A single tryptophan sits among the methionines, alanines and charged side chains of the site studied here, on the antitoxin Xre/MbcA/ParS-like toxin-binding domain-containing protein from unclassified Roseateles. Its partner is a 78-residue helical minibinder. No experiment stands behind the structures or outcomes below; all are computed.

Target, possibly one domain of the protein: MLARMRAKAFRMVMDGTSWLSATELFAELPDKPLNADTMLAGWLEQGRIFALEKNGVPIYPRYAFDAMLEPVPIVREVLEVLRGRAPFQIAAWFESATTYLDGKRPREVLVEEGAAVVIAAQRMVEGPVHG

Starting binder: MSKKEKKELFERYLDNLILLMLILFEQALFEGKDIDEARRRLKAYVKEDVKDEEMRRYFNKMVDELAEEYKELQRRRR

Structure prediction before any mutation:
């Protein structure tokens, strides 16, 4: 049972958004940054984005970046709340629908409802009140 | 609600439960915390979100079976 559910969760996460290498992420820009990998590594270190790994290469979720391909600011706050979790657990949370967001996924409302997304992350970490 | 709509709702609940299981059970396993606390939290989500009694029974049974698998994993890490 567990192995099948892990495989399905992996497909759901991977199908929920574009997961892009550094090269793929900046292919949309006419003037690609010369130091894309260094810039992304800096943002990872600062806790402004997160990555999964595919065949030894980091891949990044499109929803963590704005239209100018800079980190969405609220993601840093969410990642601070979720600290200590494996990257795939973070990705699974961004994919999970929650009643705190009216049945929406956190990844879908990061910009429009950023404060509510942070509260939803805090709720997930804290669990049921007094239980 | 049509049979088609009910099947789609069931699949939505199942997909979300799978994701929540990987968040709550895996974190409890990693931190060495009580698997039964994660089980209680998952059952609370089922009770709150799933109104169909037959679906609740199905999901509660699945959560219990997963909890036993995670307890076995926790025992093997010693």
């Amino acid at each position: 049972m567990l192995a099948r559910m892990r495989a399905k969760a992996f497909r759901m996460v991977m199908d929920g958004t574009s997961w892009l290498s550094a090269t793929e992420l900046f292919a949309e820009l006419p003037d690609k940054p010369l130091n894309a990998d260094t810039m992304l590594a800096g943002w990872l270190e600062q806790g402004r984005i997160f990555a999964l790994e595919k065949n030894g290469v980091p891949i990044y979720p499109r929803y963590a970046f704005d239209a100018m391909l800079e980190p969405v600011p609220i993601v840093r706050e969410v990642l601070e709340v979720l600290r200590g979790r494996a990257p795939f657990q973070i990705a699974a949370w961004f994919e999970s629908a929650t009643t705190y967001l009216d049945g929406k996924r956190p990844r879908e409302v990061l910009v429009e409802e950023g404060a509510a997304v942070v509260i939803a992350a805090q709720r997930m970490v804290e669990g049921p009140v007094h239980g | 609600m049509s049979k088609k709509e009910k099947k789609e709702l069931f699949e939505r609940y199942l997909d979300n439960l799978i994701l929540l299981m990987l968040i709550l059970f895996e974190q409890a396993l990693f931190e060495g915390k009580d698997i039964d606390e994660a089980r209680r939290r998952l059952k609370a989500y089922v009770k709150e979100d799933v109104k169909d009694e037959e679906m609740r029974r199905y999901f509660n049974k699945m959560v219990d079976e997963l909890a036993e698998e995670y307890k076995e994993l926790q025992r093997r890490r010693r």

The binder lays helix 1 across the target's helices, while helix 2 reaches toward target M124 and P128 and helix 3 covers target M1, L2 and M5. Every change is made in the binder, on the current lead, which at first is the starting sequence.

How would Q27->L/F30->L/E37->M/Y70->M change the interaction with the target? It is predicted to weaken it. Q27 rests against target R85 and Y70 against target L2, whereas their replacements only graze these partners. Positions 30 and 37 make no lasting contact either way, so the two loosened contacts are the likelier cause.

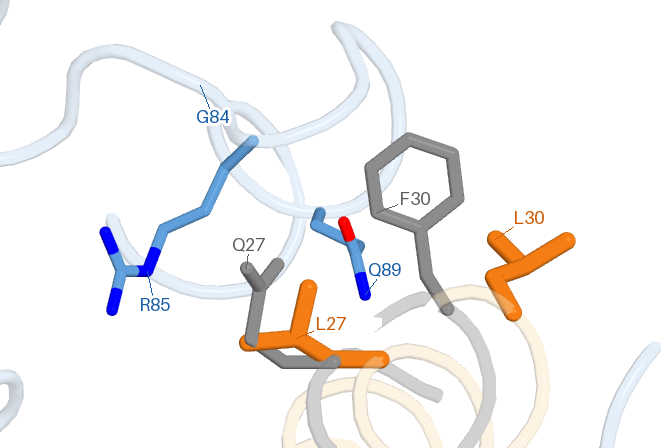
Q27->L and F30->L near target G84, R85 and Q89, with old side chains gray, new ones orange and target residues blue. Throughout, dashed lines are the polar contacts of just the one model drawn; only those that persist from model to model count as bonds in the text.

Is the Q27->E/M62->L variant worse at binding than the current lead? No, it is predicted to be about equivalent. E27 forms a salt bridge with target R85, but L62 in helix 3 mostly gives up methionine's contact with target M5. The effects may cancel, or both may be small.

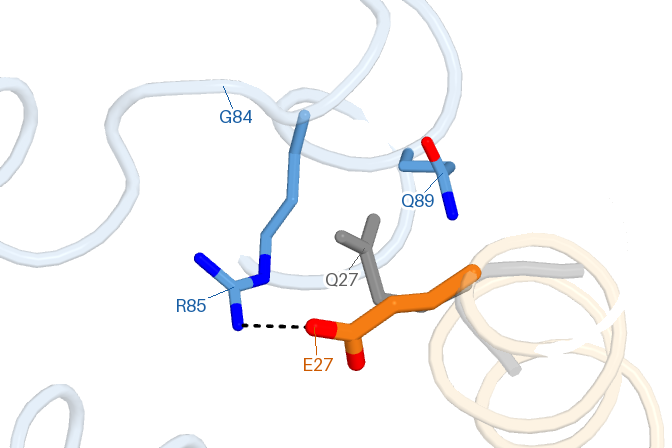
Q27->E beside target G84, R85 and Q89.

Does L19->E/Y70->D show enhanced affinity? No, predicted affinity is greatly diminished, and no reliable complex emerges. L19, in the middle of helix 1, normally nestles among target A9, M12, A92, E95 and S96. A carboxylate there would probably be stripped of water beside another acid, while aspartate at 70 offers target L2 little nonpolar surface.

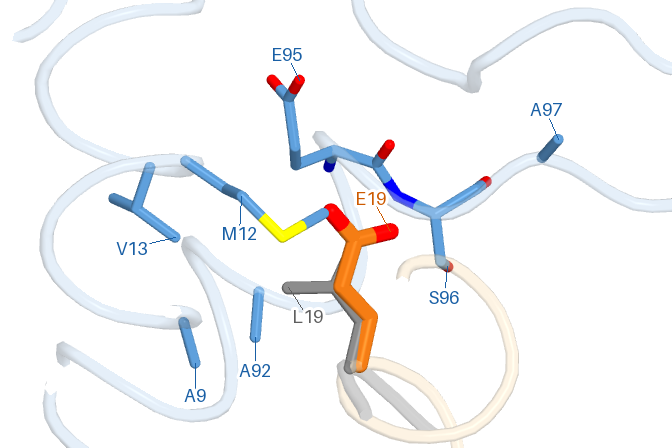
L19->E laid onto the earlier design's pose, among target A9, M12, A92 and E95.

What would L19->F/R41->Y do to the interaction? It is expected to weaken it greatly. F19 keeps leucine's partners and adds target V13, but the ring may be too bulky for the space. In helix 2, Y41 lies against target G127 and P128 without arginine's hydrogen bond to the backbone of target M124.

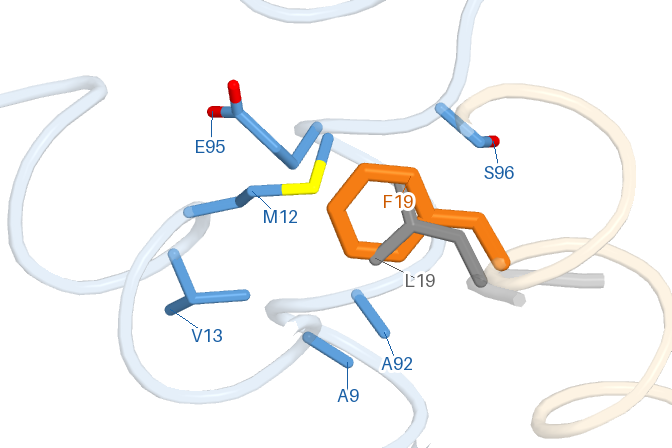
L19->F among target A9, M12, V13 and A92.

Is I18->M/I23->M a poorer binder than the current lead? Yes, the prediction is worse. Both positions are on helix 1. M18 keeps target M5 and K8 but loses A9, and M23 trades target A92 for Q89 while keeping W93 and M124. Flexible methionines may fit less snugly than branched isoleucines.

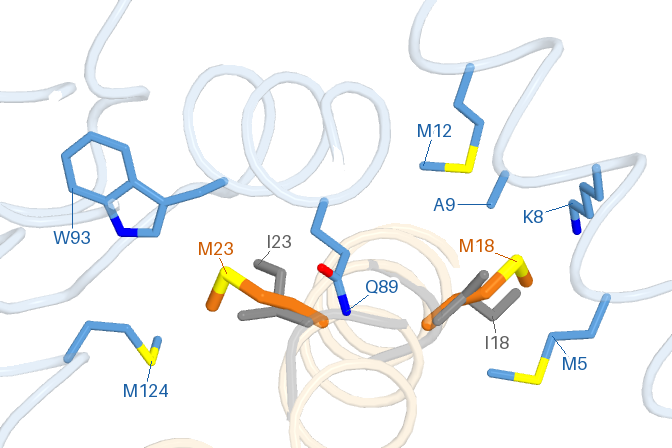
I18->M and I23->M with target M5, K8, W93 and M124.

Does D15->Q/I23->T improve affinity? No, computed affinity falls sharply. Q15 still touches target M12 but lacks the salt bridge to K8. T23 reaches only target M124, losing A92 and W93, which suggests that threonine is too small and polar to cover the tryptophan.

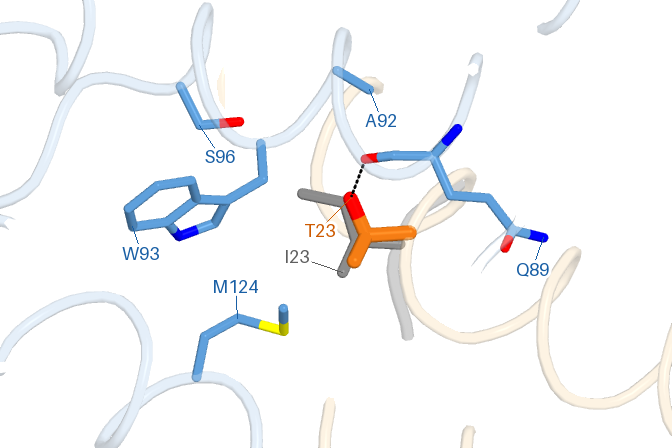
I23->T near target A92, W93 and M124.

How would I18->F/M62->F affect binding? It would weaken it greatly, by prediction. F18 holds target M5 and K8 but not A9, and F62 has no lasting contact where methionine met target M5. Two rigid rings may be hard to accommodate around that one target residue.

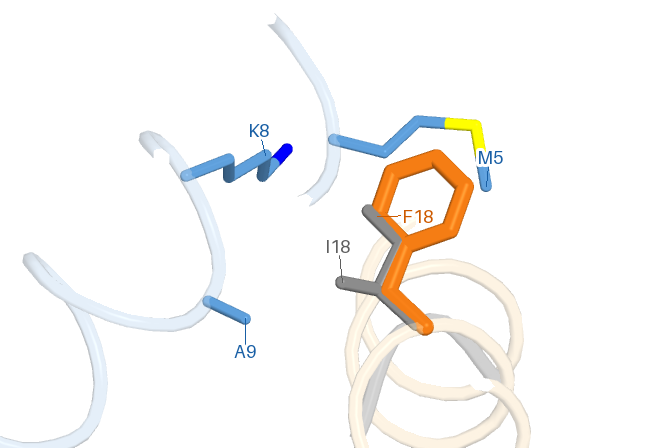
I18->F against target M5, K8 and A9.

Is Q27->Y/Y45->F worse than the current lead? No, it is modelled as roughly equivalent. Y27 lies against target R85 as glutamine did, and F45 in helix 2 firms up a marginal contact with target M124. These substitutions appear tolerated, but the starting sequence remains the lead.

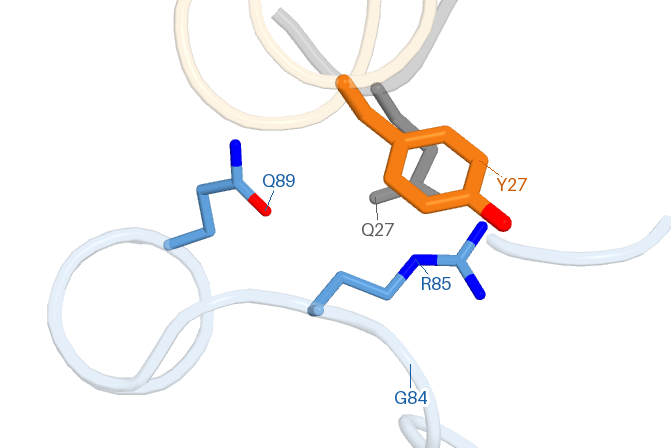
Q27->Y beside target G84, R85 and Q89.

Does N16->A/R41->V raise affinity? No, predicted affinity is diminished. N16 hydrogen-bonds to the backbone of target A97, and R41 to that of target M124. Alanine and valine side chains can do neither, although V41 still meets target P128. Either loss could be responsible.

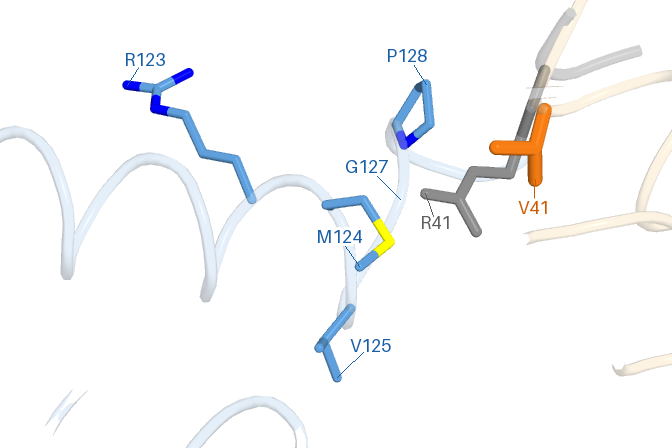
R41->V near target M124, G127 and P128.

How would N16->H/I18->L/L66->K/E69->L alter the interaction? It is predicted to weaken it severely, leaving no dependable structure to inspect. One plausible culprit is K66, which puts a charge where leucine covered target M1, L2 and M5, but the four changes cannot be separated.

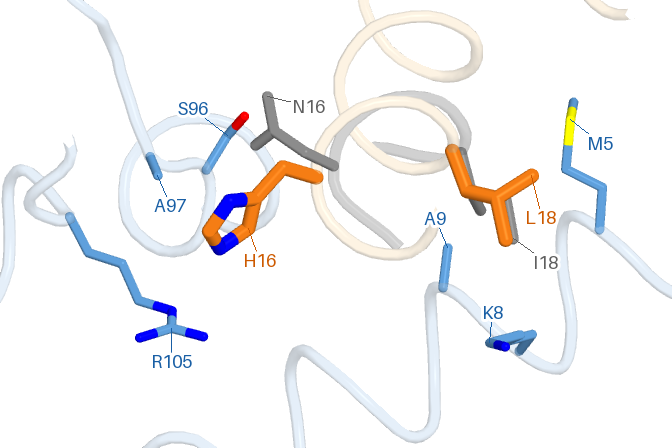
N16->H and I18->L with target M5, K8, A9 and A97.

Is D15->N/E26->D/Q27->Y/D49->N worse at binding? No, it is predicted to be better, and it becomes the current lead. N15 replaces the salt bridge to target K8 with a hydrogen bond, while binder E11 now pairs with that lysine. The shorter D26 keeps the salt bridge to target R6, Y27 rests on target R85, and N49 brushes target T99. Binder I18 also gains target M12. Serving K8 with two partners may help, though no single change can be credited.

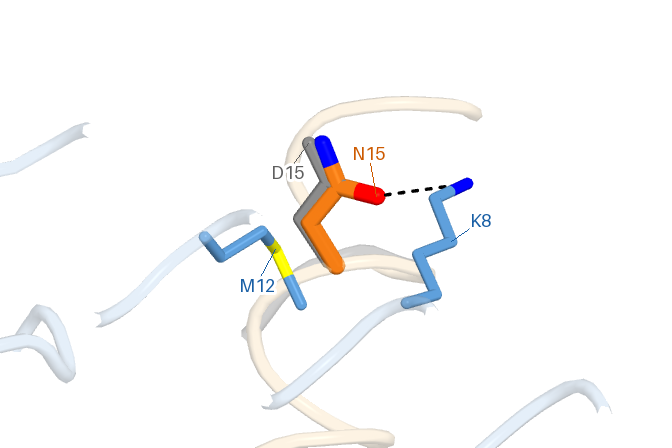
D15->N beside target K8 and M12.

Does E69->S/Y70->E enhance affinity over the new lead? No, the expected affinity is far lower. S69 loses glutamate's faint contact with target M1 and L2, and E70 hardly reaches the L2 that tyrosine covered. Helix 3 probably needs a broad side chain over this leucine.

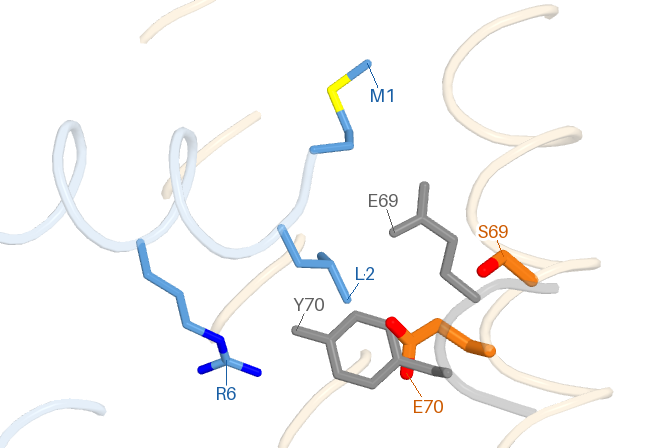
E69->S and Y70->E near target M1, L2 and R6.

What would L19->I/I23->T do to binding? The prediction is a large weakening. I19 no longer reaches target A9, and T23 again loses target A92 and W93. Isoleucine branches closer to the backbone than leucine and may fit differently, but the threonine could explain the drop alone.

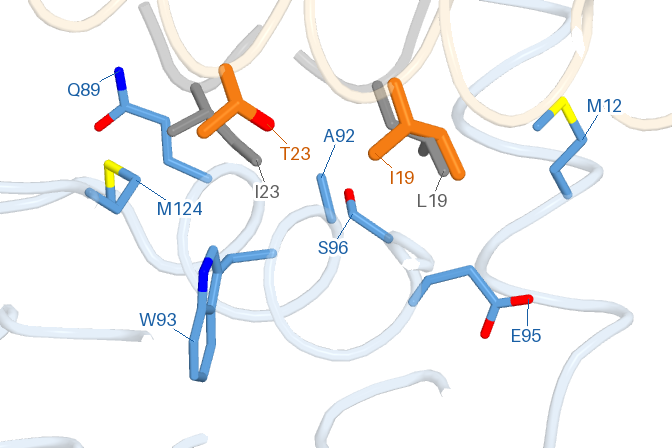
L19->I and I23->T with target M12, A92, W93 and M124.

Is I18->L/L19->K worse than the current lead? Yes, it is computed to be far worse, with no trustworthy placement on the target. Although target E95 is nearby, lysine would sit mostly among nonpolar groups, and burying its charge is probably costly. The share due to L18 is unknown.

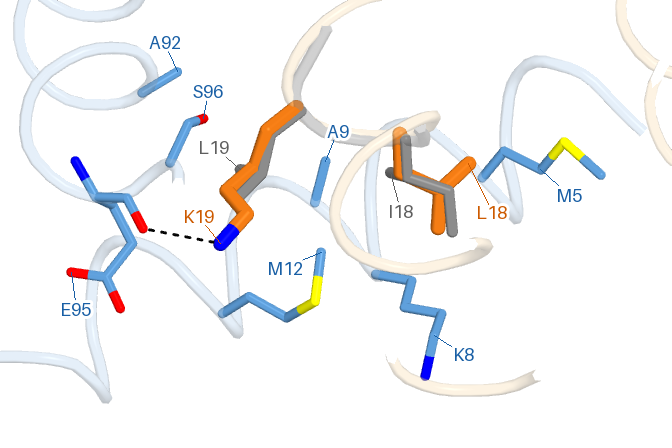
I18->L and L19->K among target M5, A9, M12 and E95.

Does N15->V/I23->K show greater affinity? No, predicted affinity is much reduced, and the complex cannot be modelled with confidence. Valine cannot make asparagine's hydrogen bond to target K8, and lysine brings a charge to the nonpolar patch of target A92, W93 and M124. Both plausibly hurt.

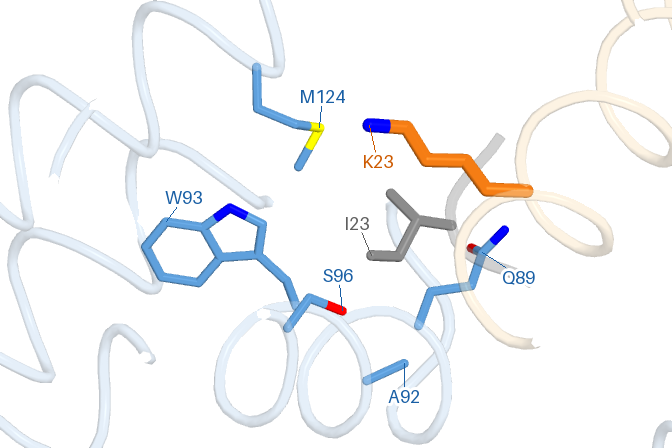
I23->K near target A92, W93 and M124.

How would F30->E/R41->K change the interaction? It is predicted to strengthen it, and this design takes the lead. F30 had no lasting target contact, whereas E30 hydrogen-bonds to target Q89, a likely source of the gain. K41 keeps target G127 but loses P128 and the bond to the M124 backbone, so that bond appears dispensable here.

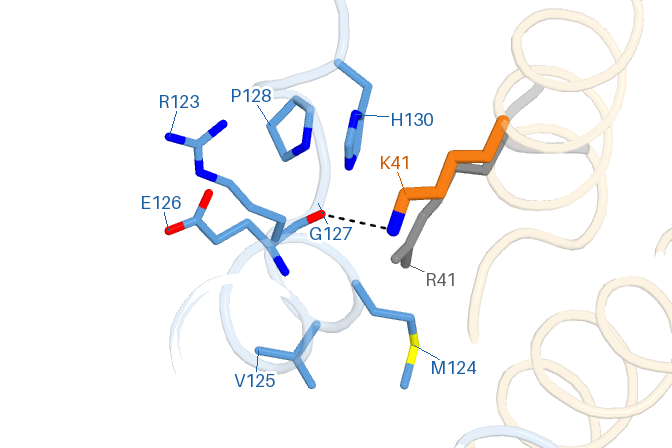
R41->K near target M124, V125, G127 and P128.

Is E31->K/L73->E a weaker binder? No, it is modelled as better, and both changes are carried forward. K31 just grazes target G84, and E73 lightly touches target L2 and R6, where a negative charge may suit the arginine. Binder I18 and L22 regain target A9 and binder L20 meets target S96, but other contacts lapse, so the structure gives no clear explanation.

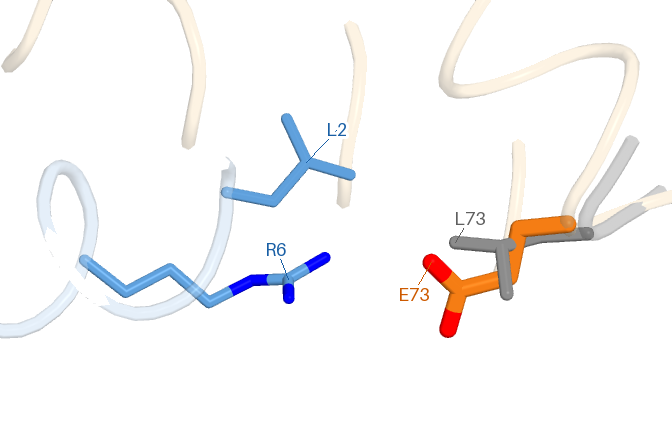
L73->E near target L2 and R6.

Does K31->N/K41->Y/M62->L/Y70->M improve on the current lead's affinity? No, it is predicted to be greatly diminished. In the lead, K41 hydrogen-bonds to the backbone of target V125; Y41 instead lies against target M124, G127 and P128. N31 and L62 remain marginal, and M70 still covers target L2. The lost bond may matter, but the contacts do not fully account for so large a drop.

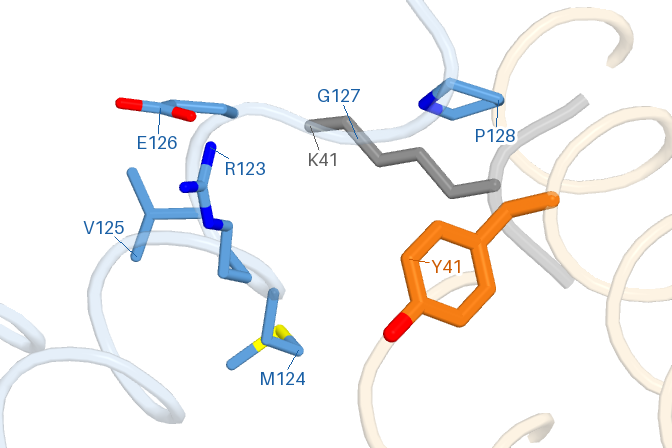
K41->Y near target M124, V125, G127 and P128.

The best design overall carries D15->N/E26->D/Q27->Y/F30->E/E31->K/R41->K/D49->N/L73->E. It is predicted to bind far better than the start, with a confidently modelled interface.

Final binder: MSKKEKKELFERYLNNLILLMLILFDYALEKGKDIDEARRKLKAYVKENVKDEEMRRYFNKMVDELAEEYKEEQRRRR

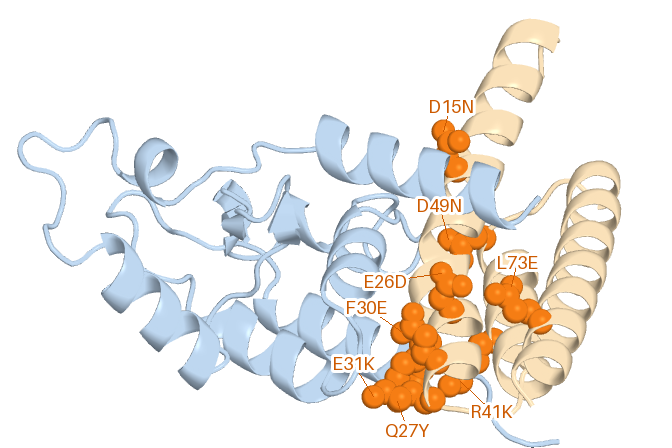
The final complex, with the target pale blue, the binder pale orange and side chains that differ from the start as orange spheres.

The predictions favor a closely fitted nonpolar core on binder helix 1: I18 against target M5 and K8, L19 among target A9, M12 and A92, L22 by target F88, and I23 on target W93 and M124. Every design that altered 18, 19 or 23 fared worse, though always with other changes present. On helix 3, they favor keeping L66 over target M5 and Y70 over target L2.

Around that core, they favor polar partners: N15 for target K8, N16 for the backbone of target A97, an acid at 26 for target R6, and E30 for target Q89. On helix 2, they favor a long basic residue at 41 near the target backbone at M124 and V125, and in the best design E48 pairs with target R123 and N49 bonds to target T99. Position 27, by target R85, appears to accept glutamine, glutamate or tyrosine. The predictions argue against charges at 19, 23 or 66, aromatic rings at 18, 19 or 41, threonine at 23, and acids at 70.